# Minibinder substitutions against a bacterial NAD(+)/NADH kinase

The target was a bacterial NAD(+)/NADH kinase.

Target sequence: MKNKEIKKIIIFCKLGLEDSSELKSIKNYLDNKNISHITYVNDRKNEIEFDLENVGLLISLGGDGNIISACRYLANSNIPVFGVNAGNLGFLTEFKTTEFETGMNEFLSGSYKLERPFLLSVQIKLNNGKILQKYAFNDAVFNRANHLLLADIKTSFKGDIFNNYNADGLIISTPSGSTAYNLSAGGSIIYPLSRVFMLTPICSHSLTQRPIVLPKSFFIDIISANCTLSIDGQEVFNKDEFKSVRIGLSNVRANIIRRKNSSYFRVLNEKLNWGEVR

Starting binder sequence: MSEREEERLFQRAARRVIRRVRRAARANGDRELERLVRRFARAVARGDDRAIARIQMRLLRYLYYNDYDLLYQIARYAPLIHRLLVRRARRRRR

Backbone model:
């Protein structure tokens, strides 16, 4: 394990925590370990281009949303993400701030697990003909741009019409994203390392349109009218910016640090409280 | 399931959404979220099913763009609330 030889660490700080005692403690720990570090603040407005030279770790100070941003911005890198949260545990944050030093000592000694869920590939053909390659950790969501008009979302696979959605929107979700907006819209929970993705309509006006799970070998070509496209709720493309979108589960994976004794189903039970609604 | 049991489940789910969203809105100083959850709570108290459904969708959309962590926390209640509203609407049509 090469963690003992980490020369540089990125600290990715949620907006509002840049002057926090938690950030100062992280910096002090790294200074005491003689590890170079640089801090970026997540404003959630635009993708951040990290300086990745000699970087062996990103420390996320924030919630799950901050980890989600980091994983997108680190797409196509092998840099793992160490999630630290002062608040309640999320699905992705593994360590409370009071556990930071212990967790980092474990990581540096090689005592950890690496969870590597697949990202969603989102290829956007802009109106000017340029193709943008984006990745989503949780989802790509088409929402109607005007509350007076329904979204018209035409989907196809290899030129064959797959479905036409006339609805408030459409969620294309990774397994990791299945417990987020997808779940709220009526989609199923999907185990995070599954090789599938899901299409879940938002308030479909068709009585028969249900969520559908597709294998990793599929990609869906999408032409939409009167829609915005959102990536993880953080990057938004307006209705007049793009012609079409191609979406599928990619070979690009996130790299999230977990404790050795971490259990997905324990986290799922705690977060969803499967027996709590009585 | 009886209508009484369904009403208890609905009220419990709604209360949990309201409590968690209100707490987060106050902690973050998010006035728009606080206004949305207040309107949701009033719609629940009135039994105004159309308003409940409409405001829930606005709330979920708002959280998707502004607070992913809170969206995770309440995601399990929204489908339950929706199903119970649909069942109530079906009973009223009979």

All structures and binding effects described here were predicted by computation, and none was measured.

## Trial 1: D69E

D69E lengthened an acidic side chain in binder helix 4 that lay against target G63 and hydrogen-bonded to the backbone of target D64 and G65. The substitution was predicted to be tolerated, and the starting design remained the baseline. Glutamate kept those bonds, still close to the like charge of D64, so either acid seemed to serve.

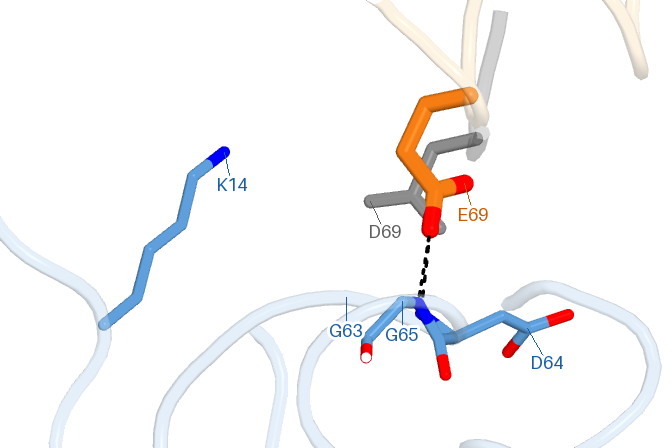
D69E beside target K14, G63, D64 and G65, with the old side chain gray, the new one orange and target residues blue. Each close-up shows one of several predicted models, with close polar atoms joined by dashes; the description keeps to bonds found in a majority of the models.

## Trial 2: R12E/N66D

Binder R12, in helix 1, grazed target V277, and binder N66, in helix 3, grazed target R44. Making both acidic was predicted to impair binding severely, and the pair was dropped. The variant could not be placed reliably. Such slight original contacts did not explain the loss, and neither substitution could be singled out.

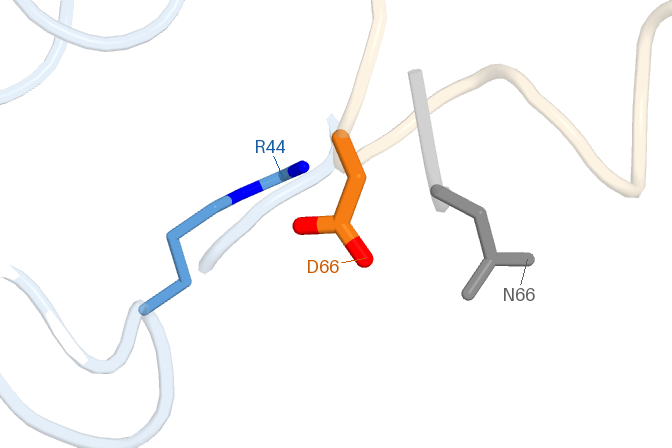
N66D near target R44, with the variant overlaid on the earlier pose.

## Trial 3: Y64W

Y64W enlarged a helix 3 ring that sat among target V141, Y181, S230, D232 and G233, hydrogen-bonding to D139 and the G233 backbone. The predicted effect was neutral, so tyrosine stayed. Tryptophan kept the packing and the D139 bond, though the G233 bond and some bonds from helix 4 disappeared. The site apparently accepted another aromatic hydrogen-bond donor.

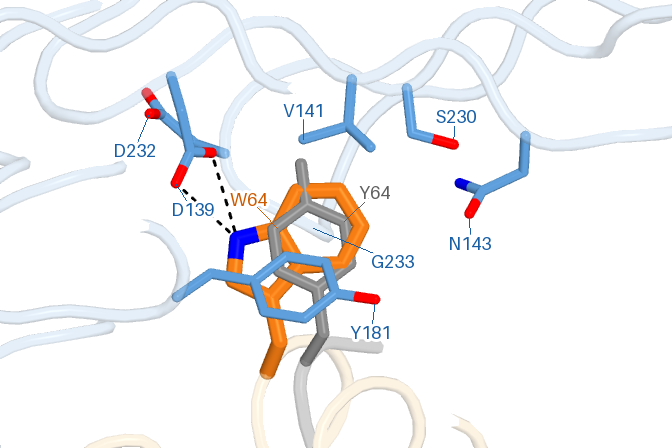
Y64W among target D139, V141, Y181, S230, D232 and G233.

## Trial 4: R12N/D69Y

This pair replaced binder R12, at the fringe near target V277, and binder D69, which bonded to the backbone of target D64 and G65. The predicted effect was strongly negative, and the baseline stood. No reliable pose emerged. A bulky tyrosine may have fitted poorly where either acid could accept backbone hydrogen bonds, but R12N could also have been responsible.

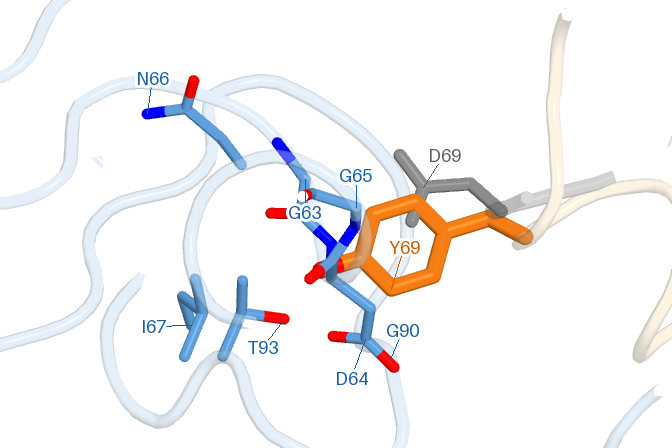
D69Y near target G63, D64 and G65, with the variant overlaid on the earlier pose.

## Trial 5: Y77H

Y77H put a smaller ring at a helix 4 position that only brushed target V277. The modelled interface was about as good as before, and the substitution was not kept. Histidine made no lasting target contact, suggesting that the tyrosine's touch had mattered little.

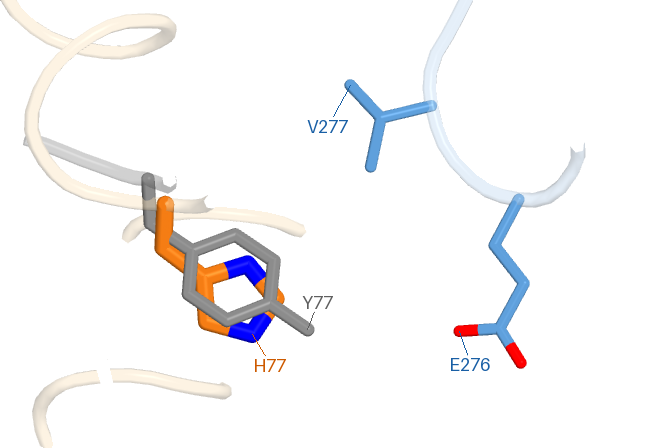
Y77H near target E276 and V277.

## Trial 6: L9T

Binder L9, in helix 1, rested against target V277. L9T was expected to leave affinity essentially unchanged, and leucine was retained. The shorter, more polar threonine lost that contact, so this hydrophobic pairing appeared dispensable.

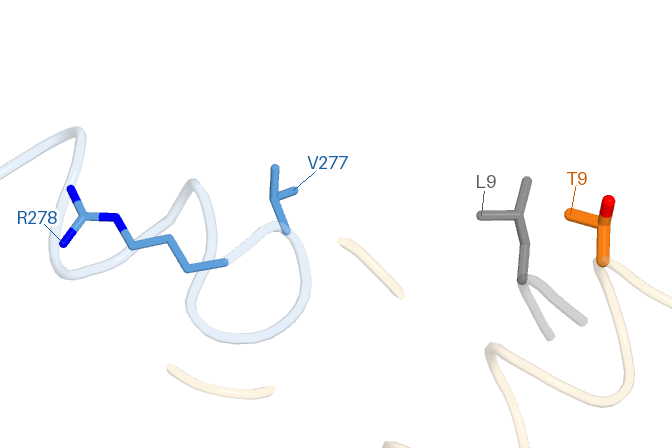
L9T near target V277 and R278.

## Trial 7: R16Q

R16Q removed a positive charge from a helix 1 position with no persistent target contact. It was predicted to be tolerated, without displacing the baseline. Glutamine also stayed clear of the target, consistent with a position outside the interface.

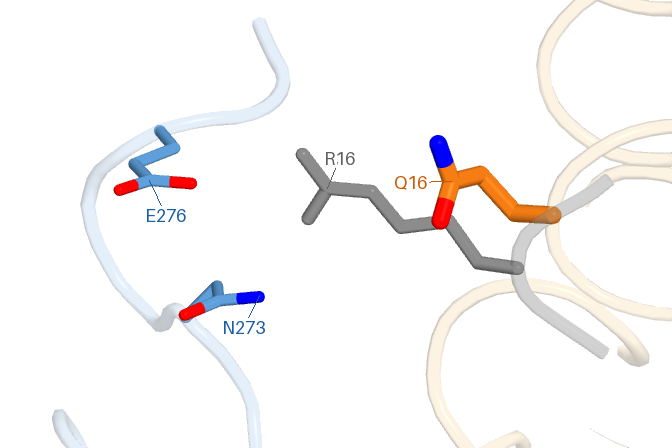
R16Q with target N273 and E276.

## Trial 8: A75P

A75P introduced proline into helix 4, where alanine had touched target L183. It was predicted to be advantageous and became the baseline. Proline lay against target L272 instead, while binder H82 gained target A185 and binder A78 lost target S184. Proline often bends a helix, and here it may have adjusted helix 4 while offering a compact nonpolar surface to the target's leucines.

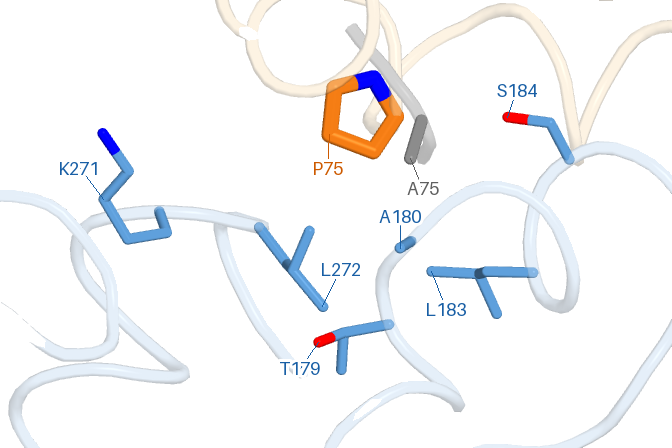
A75P beside target A180, L183, S184 and L272.

## Trial 9: P79N

One turn further along, binder P79 lay against target L183 and S184. With P79N, the modelled interface improved greatly, and the substitution joined A75P in the baseline. Asparagine stayed against L183 and hydrogen-bonded to the backbone of target L183 and G187. Binder P75 moved onto L183, and binder R76 bonded to the target L272 backbone. The amide probably satisfied backbone groups that proline could not, and removing a second proline may also have eased helix strain.

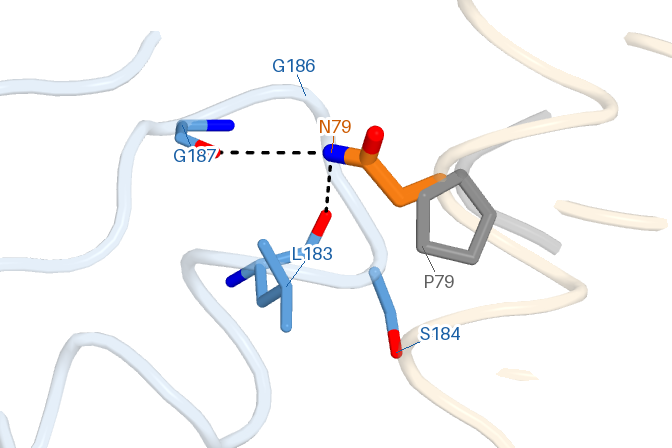
P79N beside target L183, S184, G186 and G187.

## Trial 10: A53N/Q73T

Binder A53, in helix 3, touched target L207, while binder Q73, in helix 4, had no regular partner. A53N/Q73T was expected to reduce affinity and was set aside. N53 bonded to the backbone of target C203 and S204, and T73 made no lasting contact. However, binder M57 lost target D168, binder Y68 lost its packing on target N138, and binder R76 lost its backbone bond. These losses may have outweighed the new bonds, though neither substitution was tested alone.

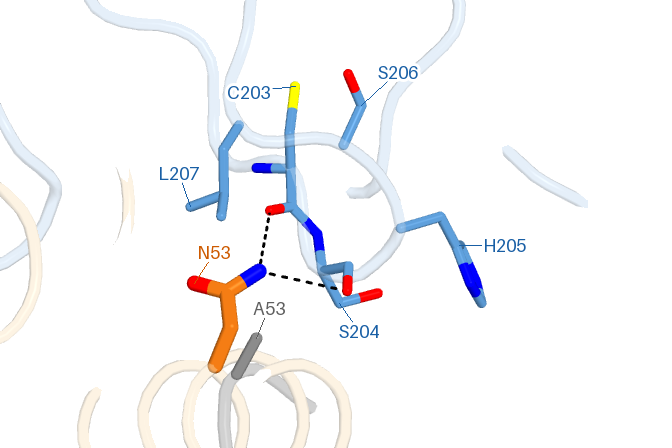
A53N beside target C203, S204 and L207.

## Trial 11: Y64H/Y65M

This pair replaced neighbouring tyrosines in helix 3. Binder Y64 sat between target V141, Y181 and the S230–G233 stretch, bonded to D139, while binder Y65 hydrogen-bonded to target N143 and S230 and touched V236. The pair was predicted to improve binding, and both entered the baseline.

H64 kept the bonds to D139 and the G233 backbone but no longer reached S230 or D232. M65 gave up tyrosine's hydrogen bonds and settled against G233 and V236, and binder N79 lost its bond to target G187. A smaller ring and a flexible nonpolar neighbour may have fitted more comfortably, but the gain could not be assigned to either.

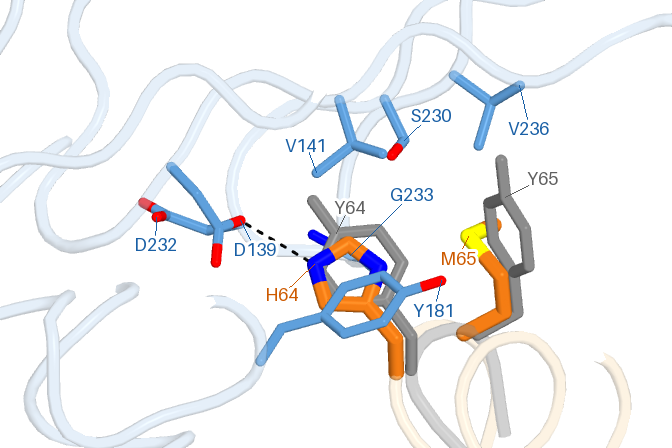
Y64H/Y65M among target D139, V141, Y181, G233 and V236.

## Trial 12: L70Y

L70Y enlarged a helix 4 residue that had no sustained target contact. It was predicted to be severely damaging and was discarded. Tyrosine found no steady partner either, yet the binder shifted: its M57, L60 and H64 lost target D168, Y181 and V141, respectively. The effect was probably indirect, perhaps through disturbed packing of the binder's own helices.

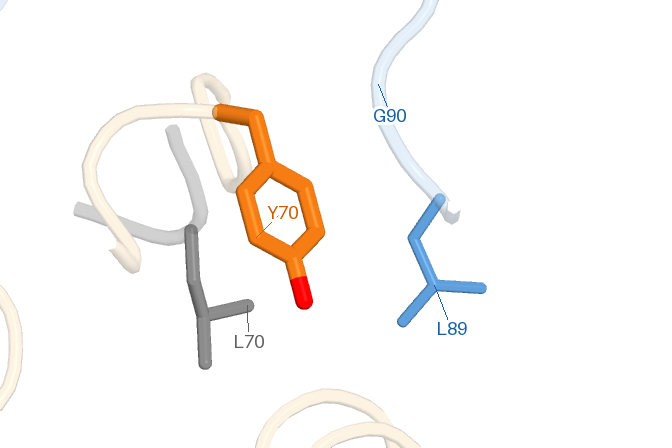
L70Y near target L89 and G90, with the old binder overlaid on the new pose.

## Trial 13: L9R

L9R placed a charge where binder leucine met target V277. The predicted effect was negligible, and the baseline was unchanged. Like threonine before it, arginine lost the contact, reinforcing the inference that this position contributed little.

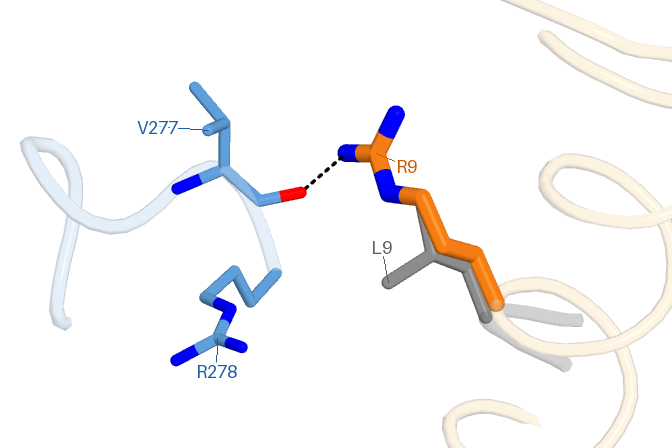
L9R near target V277 and R278.

## Trial 14: L70Y/Q73T

Neither binder L70 nor binder Q73 touched the target consistently. With L70Y/Q73T, the modelled interface deteriorated sharply, and the pair was not adopted. No dependable pose was found. L70Y alone had already carried a large predicted penalty and could account for this result, leaving the role of Q73T unresolved.

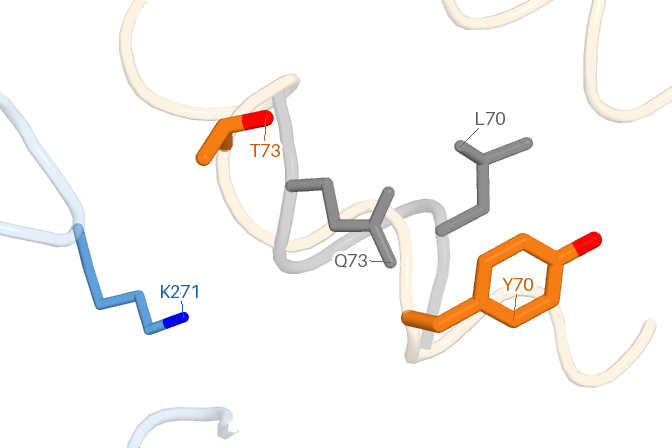
L70Y/Q73T with target K271, the variant overlaid on the earlier pose.

## Trial 15: L9V/N79L

Binder L9 touched target V277, and binder N79 lay against target L183, bonding to its backbone. L9V/N79L was expected to reduce affinity greatly and was left out. The pose shifted, V9 lost contact and L79 only skimmed L183 and G186. Binder D67 gained a salt bridge to target R44, but binder Y68 lost target I68 and N138. Since other replacements of L9 were tolerated, the likelier cause was N79L, whose side chain cannot hydrogen-bond.

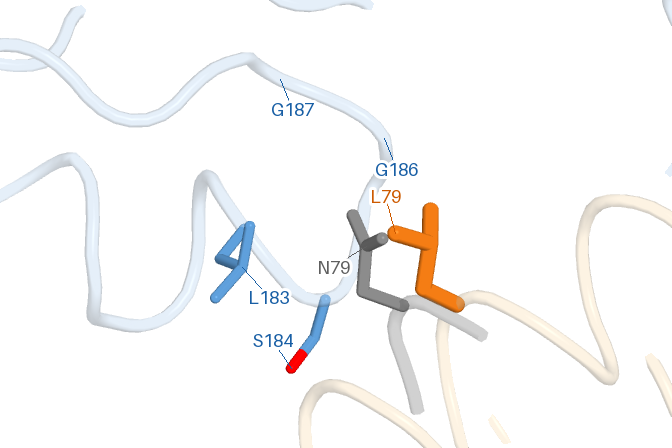
N79L beside target L183, S184, G186 and G187.

## The final design and what the target wants

The best design carried Y64H/Y65M/A75P/P79N. It was predicted to bind far better than the start, with a confidently modelled interface.

Final binder sequence: MSEREEERLFQRAARRVIRRVRRAARANGDRELERLVRRFARAVARGDDRAIARIQMRLLRYLHMNDYDLLYQIPRYANLIHRLLVRRARRRRR

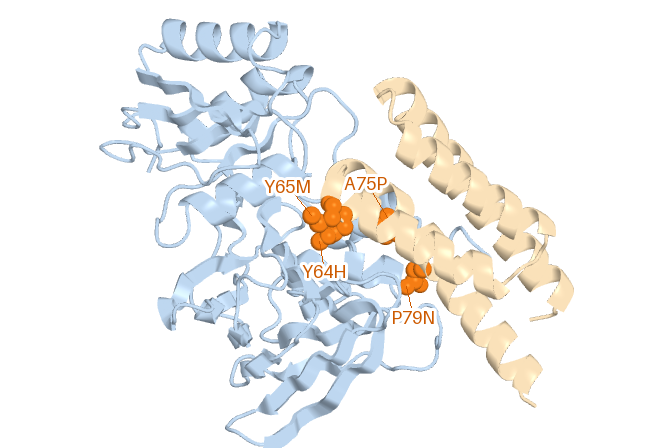
The final complex, with the target pale blue, the binder pale orange and side chains that differ from the start as orange spheres.

The predictions favored an interface carried by binder helices 3 and 4. Position 64 suited an aromatic side chain able to hydrogen-bond to target D139, with histidine preferred when paired with M65 against target G233 and V236. Either acid served at 69, facing the backbone of target D64 and G65, and the final D69 also formed a salt bridge with target K14. Proline was favored at 75, against target L183 and L272. Asparagine at 79, bonded to the L183 backbone, gave the largest predicted gain.

Binder Y68 and Y72 bonded to target N138, binder L60 and L71 packed against target Y181, and binder R76 paired with target E276, but alternatives to these were never tried. Binder positions 9, 16 and 77 appeared permissive.

The predictions argued against tyrosine at 70, even though that position made no steady target contact. Leucine at 79, tyrosine at 69, replacements of R12, N66D and A53N/Q73T also warranted caution, although each was tested only as part of a pair.